# Editing a nanobody against phosphinothricin acetyltransferase

The target was phosphinothricin acetyltransferase from Aeromonadales: MIRKATLDDVASINKIYNHEVINTTVTFDTQPRDESAGIKWFLAHNDSNHPIFVAVIEDLVVGYCSLSPYRFLDAYAQTVEISLYVHKDFRKQGIGRELCRYVLDYAKNRDDIHNIIAVITTDNDKSINLFKSFDFEDGGTIPQTGKKFGKLLSITNLYKII

The starting binder was a nanobody of 116 residues: EVQLVESGGGQVETGGSLRLSCQASGSFDSILVNAWFRQRPGKEREFVATIRKENGKQTYGSSVKGRFTISRDNAKSTVYLQMNSLKPEDTAVYYCYALLPEDVSWGQGTQVTVSS

A model of the two together, with the target as the first chain:
Amino acid sequence: MIRKATLDDVASINKIYNHEVINTTVTFDTQPRDESAGIKWFLAHNDSNHPIFVAVIEDLVVGYCSLSPYRFLDAYAQTVEISLYVHKDFRKQGIGRELCRYVLDYAKNRDDIHNIIAVITTDNDKSINLFKSFDFEDGGTIPQTGKKFGKLLSITNLYKII
Amino acid sequence: EVQLVESGGGQVETGGSLRLSCQASGSFDSILVNAWFRQRPGKEREFVATIRKENGKQTYGSSVKGRFTISRDNAKSTVYLQMNSLKPEDTAVYYCYALLPEDVSWGQGTQVTVSS
Repeated sequence: MIRKATLDDVASINKIYNHEVINTTVTFDTQPRDESAGIKWFLAHNDSNHPIFVAVIEDLVVGYCSLSPYRFLDAYAQTVEISLYVHKDFRKQGIGRELCRYVLDYAKNRDDIHNIIAVITTDNDKSINLFKSFDFEDGGTIPQTGKKFGKLLSITNLYKII
Repeated sequence: EVQLVESGGGQVETGGSLRLSCQASGSFDSILVNAWFRQRPGKEREFVATIRKENGKQTYGSSVKGRFTISRDNAKSTVYLQMNSLKPEDTAVYYCYALLPEDVSWGQGTQVTVSS
């Protein structure tokens, strides 16, 4: 069901991500990721503190969760940003919750991850509530930090110290 | 900047072996990840193998795992793909790939044809 991603998964991950890029504000990215960009994104991750996990149902990738660098100064090395996406046709089946639990358990078993940050568009109540159900704490809302579809959008920061 | 040129393609019978070479010109030491991709007739391009400069870690696509081996030769600025136990479904154009800190580079491809 849940496993580490491989390069074979990049096309499926791109399809899930690009649907949100085109149709929603859950990412502030405005340009869909092409093949080359998806490969580059994947290869920037690793099998250690910046993993990518996929949820698979009958050989179909239905969601993914990744940990990425929060910032690039060495002092931030123990802080990661969590990203979670579920295929639109597979929502409300507990896949997002299961992915989040799996990745948080993975991070807990490592020596090199201390703080996990979720950066979420403020109107995304489902995502905010999901992370809060895993004891993420409110890190503050920064208003009008992005613009998409002609609208100014805010971000809400959540964090979990492990 | 890096330019990549593949060689070693050709025709081989089922069960045979080939070694592809990818020679890099320019800053070979700047390459973070080398990889091979392939495009089978009528299919999208697919991942074959990667090797990371940092730790030498190799990864493989599920269809080639156990049969193909990627390696680097720093002295020759060359990346290899050793292909063993070849099957007709391995027939494809094989592309060399390099990830650099701020860019990517693709070779022009080399044809591999596996006959029955």

The site centered on a target helix bearing I39, K40, L43 and A44, followed by a loop containing H45, N46 and D47. Nearby lay the target's L7 and the stretch from F72 to D74. The nanobody met the target with framework residues as well as its three variable loops, CDR1, CDR2 and CDR3. Numbering is sequential along each chain and follows no antibody scheme.

All structures and binding effects described here came from computation rather than experiment. Each round began from the best design so far.

## CDR3 and the central helix

Round 1 made the edit Y97W in CDR3, where the tyrosine lay against the target's I39 and L43. The change was predicted to be very harmful, and the starting design stayed. No reliable pose emerged, so contacts could not explain the result, though the larger ring may have fitted poorly in this setting.

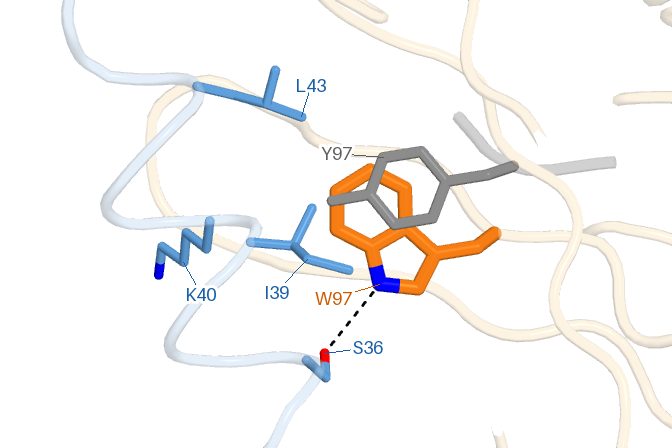
Y97W is shown near target S36, I39, K40 and L43, with the old side chain gray, the new one orange and target residues blue. Throughout, dashed lines are the polar contacts of just the one model drawn; the text goes by what most predictions agree on, which may be fewer bonds.

Round 2 combined P101K and V104D in CDR3. The proline had no stable contact with the target, while the valine rested on target K40. The pair was predicted to be helpful and was carried forward. K101 formed a salt bridge with target D74, lay against F72 and hydrogen-bonded to its backbone, and D104 formed a salt bridge with K40. The binder shifted, gaining framework contacts with target S36 and I39, while its R45 lost a salt bridge to E35 and its Y97 left I39 and L43. Charge matching probably contributed, but this round could not divide the credit.

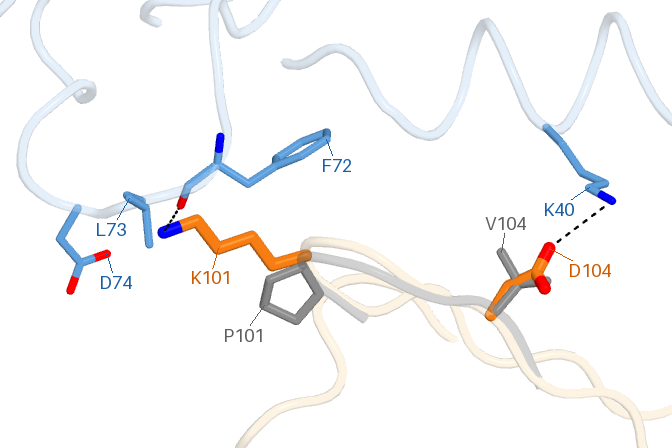
P101K and V104D appear with target K40, F72, L73 and D74, the old binder laid onto the new pose.

In round 3, K101D reversed the charge of the lysine that engaged target F72 and D74. The prediction was harmful, so K101 remained. The aspartate made no lasting contact, and the binder moved again, recovering some of its original contacts. An acid here was probably too short to reach F72 and repelled by D74.

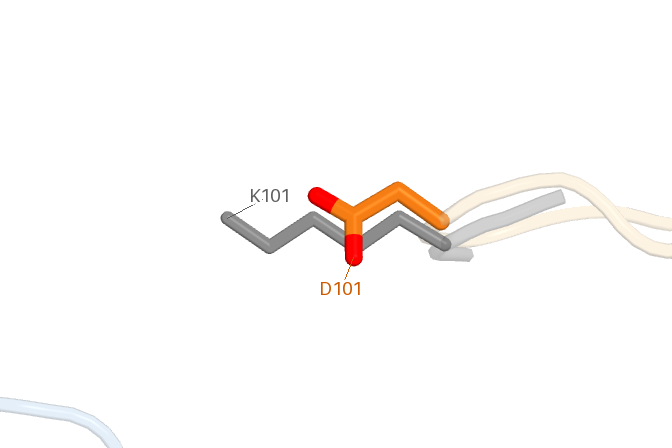
K101D is shown with the old binder laid onto the new pose and no target residue near enough to draw.

Round 4 paired Y97W with E102K. By then the binder's Y97 rested on target K40, and its E102 on target F72. Together the edits were predicted to be very helpful, and this became the best design so far. W97 touched both K40 and L43, while K102 stayed on F72. Elsewhere, binder W106 gained contact with K40 and binder L99 lost L43. Compared with round 1, the shifted pose may have given tryptophan room to cover L43 and the hydrocarbon stem of K40, although this round alone could not separate the two edits.

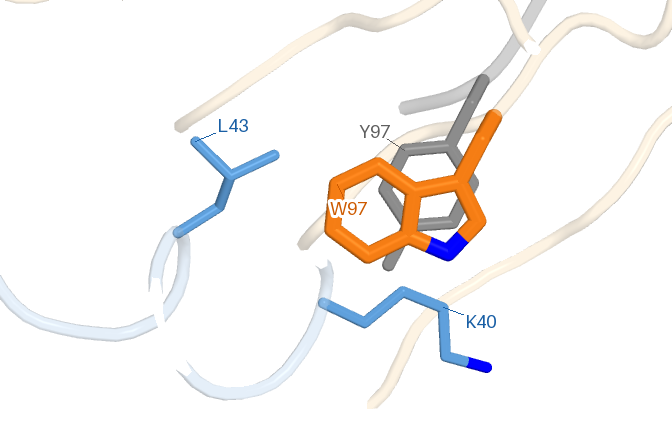
Y97W is shown beside target K40 and L43.

## The target's loops and the binder's CDRs

Round 5 exchanged basic residues through R52K and K102R. In CDR2, R52 had hydrogen-bonded to the backbone of target L43 and H45, while K102 lay on target F72. Predicted to be harmful, the pair was dropped. R102 kept its contact, but K52 bonded only to H45. The likely cost was at position 52, since arginine's broad, branched tip can span two backbone carbonyls more readily than lysine's single amine.

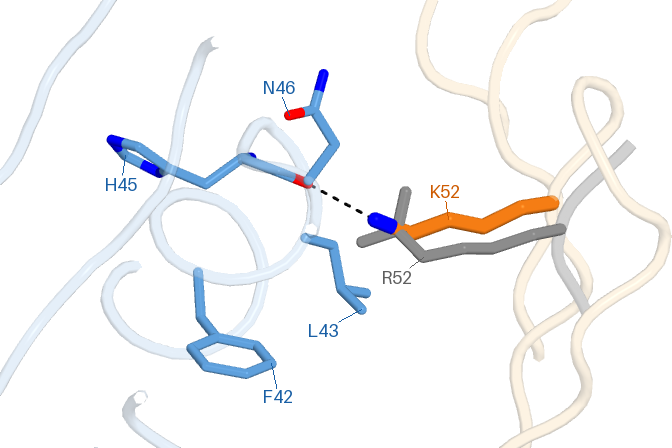
R52K is shown with target F42, L43, H45 and N46.

Round 6 tried N34S, at a CDR1 residue with no persistent target contact. This edit was predicted to be harmless but brought no gain, so N34 stayed. Serine also found no partner on the target, which probably explained the indifference.

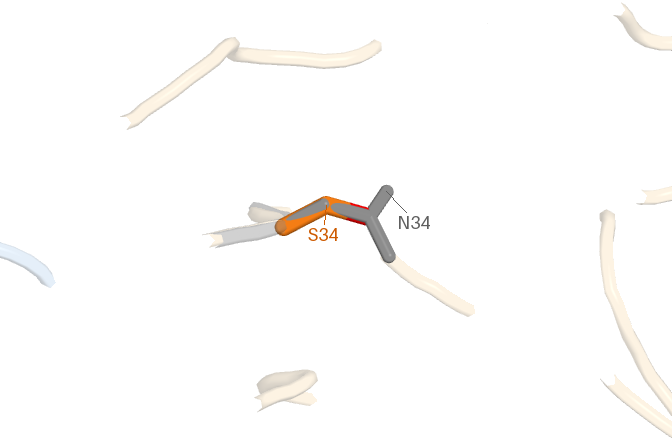
N34S is shown with no target residue close enough to draw.

Round 7 introduced two aromatic residues, K101W and D104Y. The lysine had held target F72 and D74, and the aspartate had paired with target K40. The combination came out as very harmful in the prediction and was discarded. The variant could not be placed with confidence. Losing both salt bridges while adding bulk was a plausible cause, with neither edit tested alone.

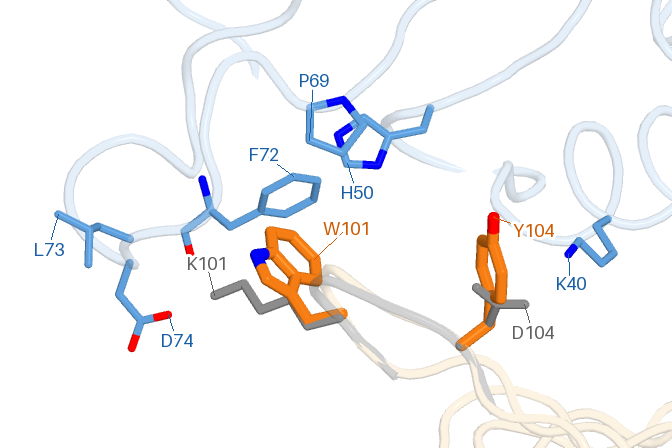
K101W and D104Y are laid onto the earlier design's pose, near target residues including K40, F72 and D74.

## Around target L43 and A44

Round 8 made L99I in CDR3, where leucine sat against target A44. The swap was predicted to be very harmful, and leucine was retained. I99 touched K40 and L43 instead. Binder D104 gained packing against K40, but binder W106 lost it, and binder T59 came away from target L7. Isoleucine branches closer to the backbone than leucine, and that difference in shape may have disturbed its neighbors.

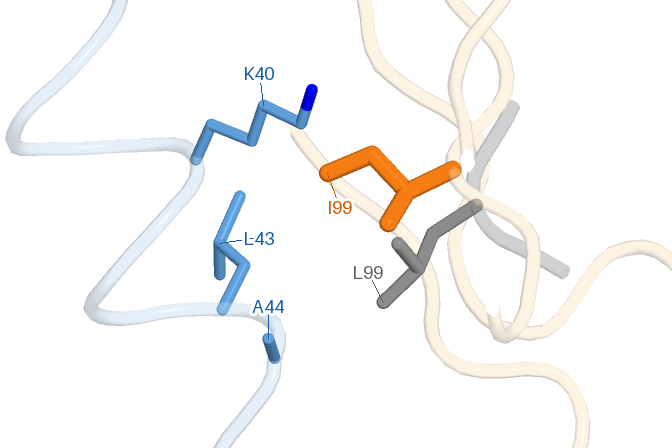
L99I is shown with target K40, L43 and A44.

In round 9, V33L lengthened a CDR1 side chain that only grazed target L43. A very harmful effect was predicted, so V33 stayed. Leucine made fuller contact with L43, but binder E46 now sat near target E35. The extra bulk may have nudged these two acids together, outweighing any gain in packing.

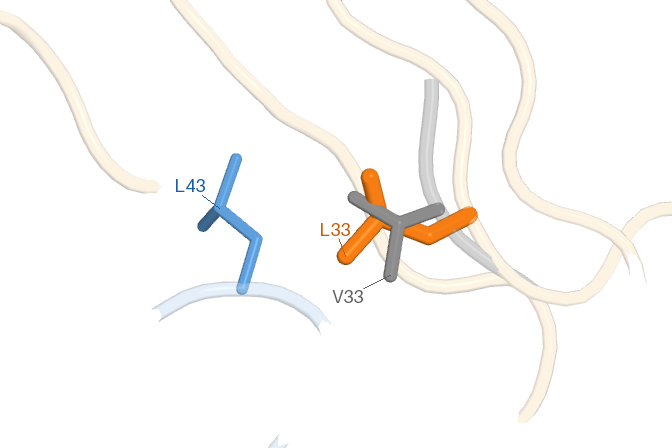
V33L is shown next to target L43.

## CDR3 between target F72 and K40

Round 10 applied K102E, restoring the original glutamate where lysine lay on target F72. The reversal was predicted to be harmless, with no real change, and the best design so far kept K102. Glutamate touched F72 too, suggesting that charge mattered little here. Because this variant differed from the round 2 design only by Y97W, it also pointed to tryptophan as the source of the gain in round 4.

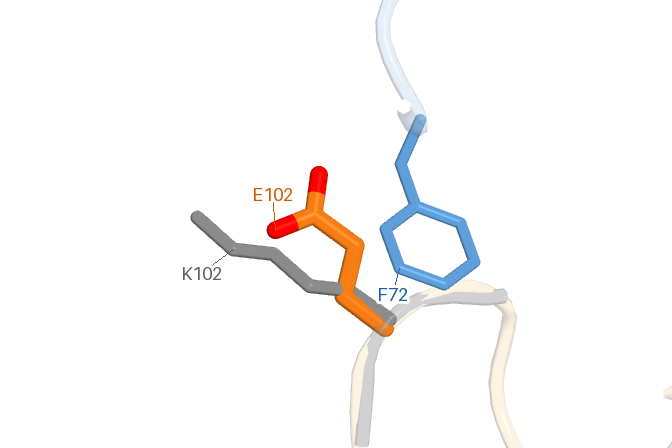
K102E is shown against target F72.

Round 11 tested D104T, replacing the binder's salt-bridge partner for target K40. This single edit was predicted to be very harmful and was not kept. There was no trustworthy pose to inspect, but threonine carries no charge, so losing the pairing with K40 was the simplest explanation.

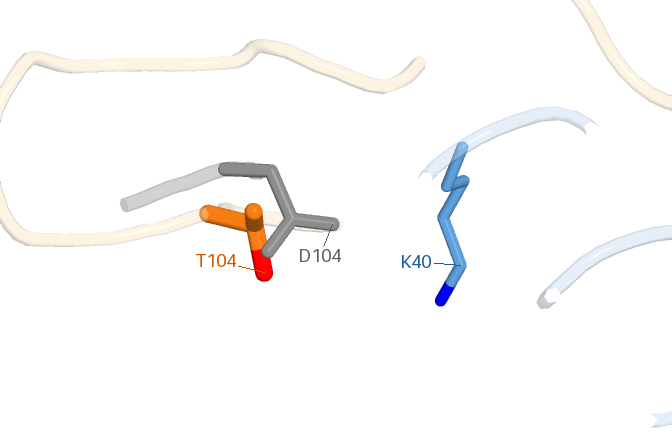
D104T is shown near target K40.

Round 12 joined L99G with K102M, at binder residues that touched target A44 and F72, respectively. The prediction was very harmful, and both were set aside. Methionine still lay on F72, whereas glycine made no stable contact. Since position 102 had tolerated a charge reversal, the likelier cause was the missing leucine, perhaps compounded by a more flexible loop.

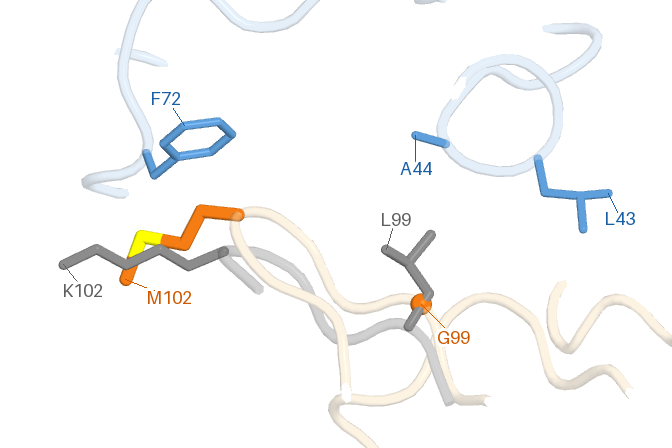
L99G and K102M are shown with target L43, A44 and F72.

## CDR2 and CDR3 across the site

Round 13 combined T59D in CDR2 with D104F in CDR3. The threonine had touched target L7, and the aspartate had paired with target K40. These edits were predicted to be very harmful and went no further. D59 still reached L7, but F104 had no steady partner. The loss of the salt bridge fitted the other replacements of D104, though placing an acid against leucine may also have cost something.

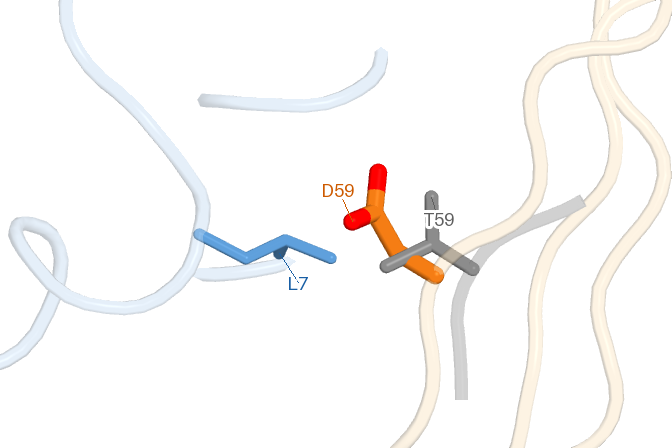
T59D is shown beside target L7.

Round 14 made R52G and K101R. R52 had bonded to the target backbone at L43 and H45, and K101 had engaged target F72 and D74. With a very harmful predicted effect, the pair was rejected. R101 reproduced the lysine's interactions, while G52 lost hold of the target. As in round 5, the missing backbone hydrogen bonding was the probable cause, though it was not isolated.

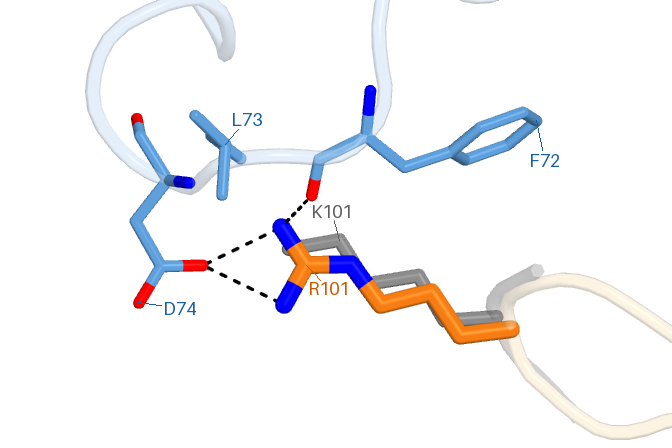
K101R is shown with target F72, L73 and D74.

Round 15 brought together R52W and W97Y, altering the arginine bonded to target L43 and H45 and the tryptophan covering target K40 and L43. The result was predicted to be very harmful, leaving the best design so far unchanged. The pose was too uncertain to interpret. Either edit could have contributed, since one removed arginine's hydrogen-bonding tip and the other undid an earlier gain.

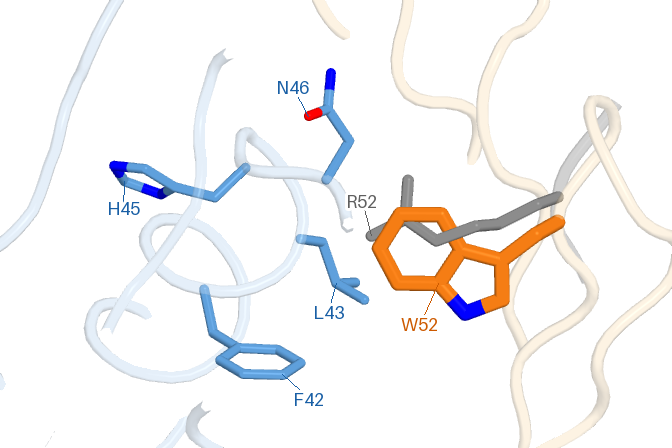
R52W is shown near target F42, L43, H45 and N46.

Round 16 tried T59M, at the CDR2 threonine resting on target L7. The edit was predicted to be helpful and was kept. Methionine retained L7 and also reached target F42. Its longer, flexible, nonpolar side chain probably suited this hydrophobic patch better than a short polar one.

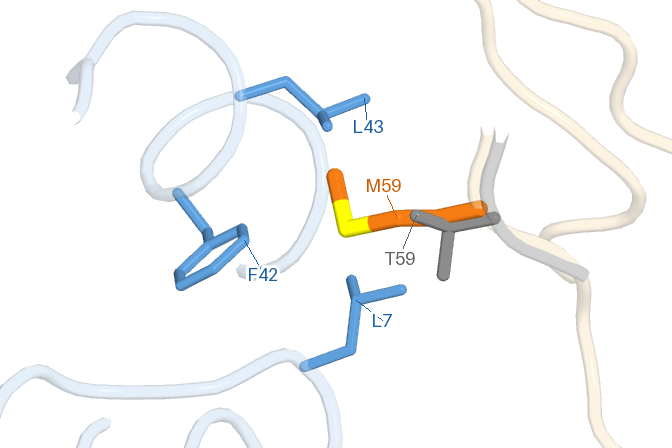
T59M is shown with target L7, F42 and L43.

## The whole interface

The best design overall carried T59M, Y97W, P101K, E102K and V104D: EVQLVESGGGQVETGGSLRLSCQASGSFDSILVNAWFRQRPGKEREFVATIRKENGKQMYGSSVKGRFTISRDNAKSTVYLQMNSLKPEDTAVYYCWALLKKDDSWGQGTQVTVSS

Together these edits were predicted to be very helpful relative to the starting nanobody, and the interface was modelled with confidence.

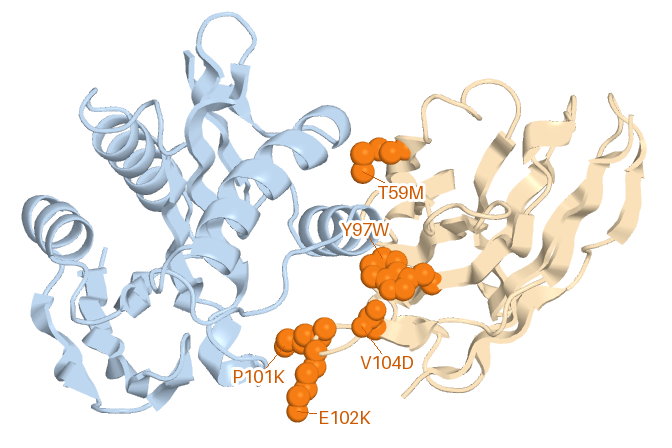
The final complex is shown with the target pale blue, the binder pale orange and side chains that differ from the start as orange spheres.

The predictions favored a binder that covered the target's central helix with closely fitting nonpolar side chains: W97 over K40 and L43, L99 on A44, and a compact V33 at L43. Framework residues F37, F47 and W106 added aromatic contacts but were never varied, and M59 extended the nonpolar surface to target L7 and F42. Tryptophan at 97 was favored only after the edits at 101 and 104, so its value appeared to depend on the pose.

Around that core, the predictions favored three polar anchors on the binder: arginine at 52 for the backbone of L43 and H45, a long basic side chain at 101 for F72 and D74, and aspartate at 104 for K40. Binder positions 34 and 102 tolerated the single edits tried. The predictions argued against an acid at 101, a neutral residue at 104, replacing R52, enlarging V33, and reshaping or removing the side chain of L99.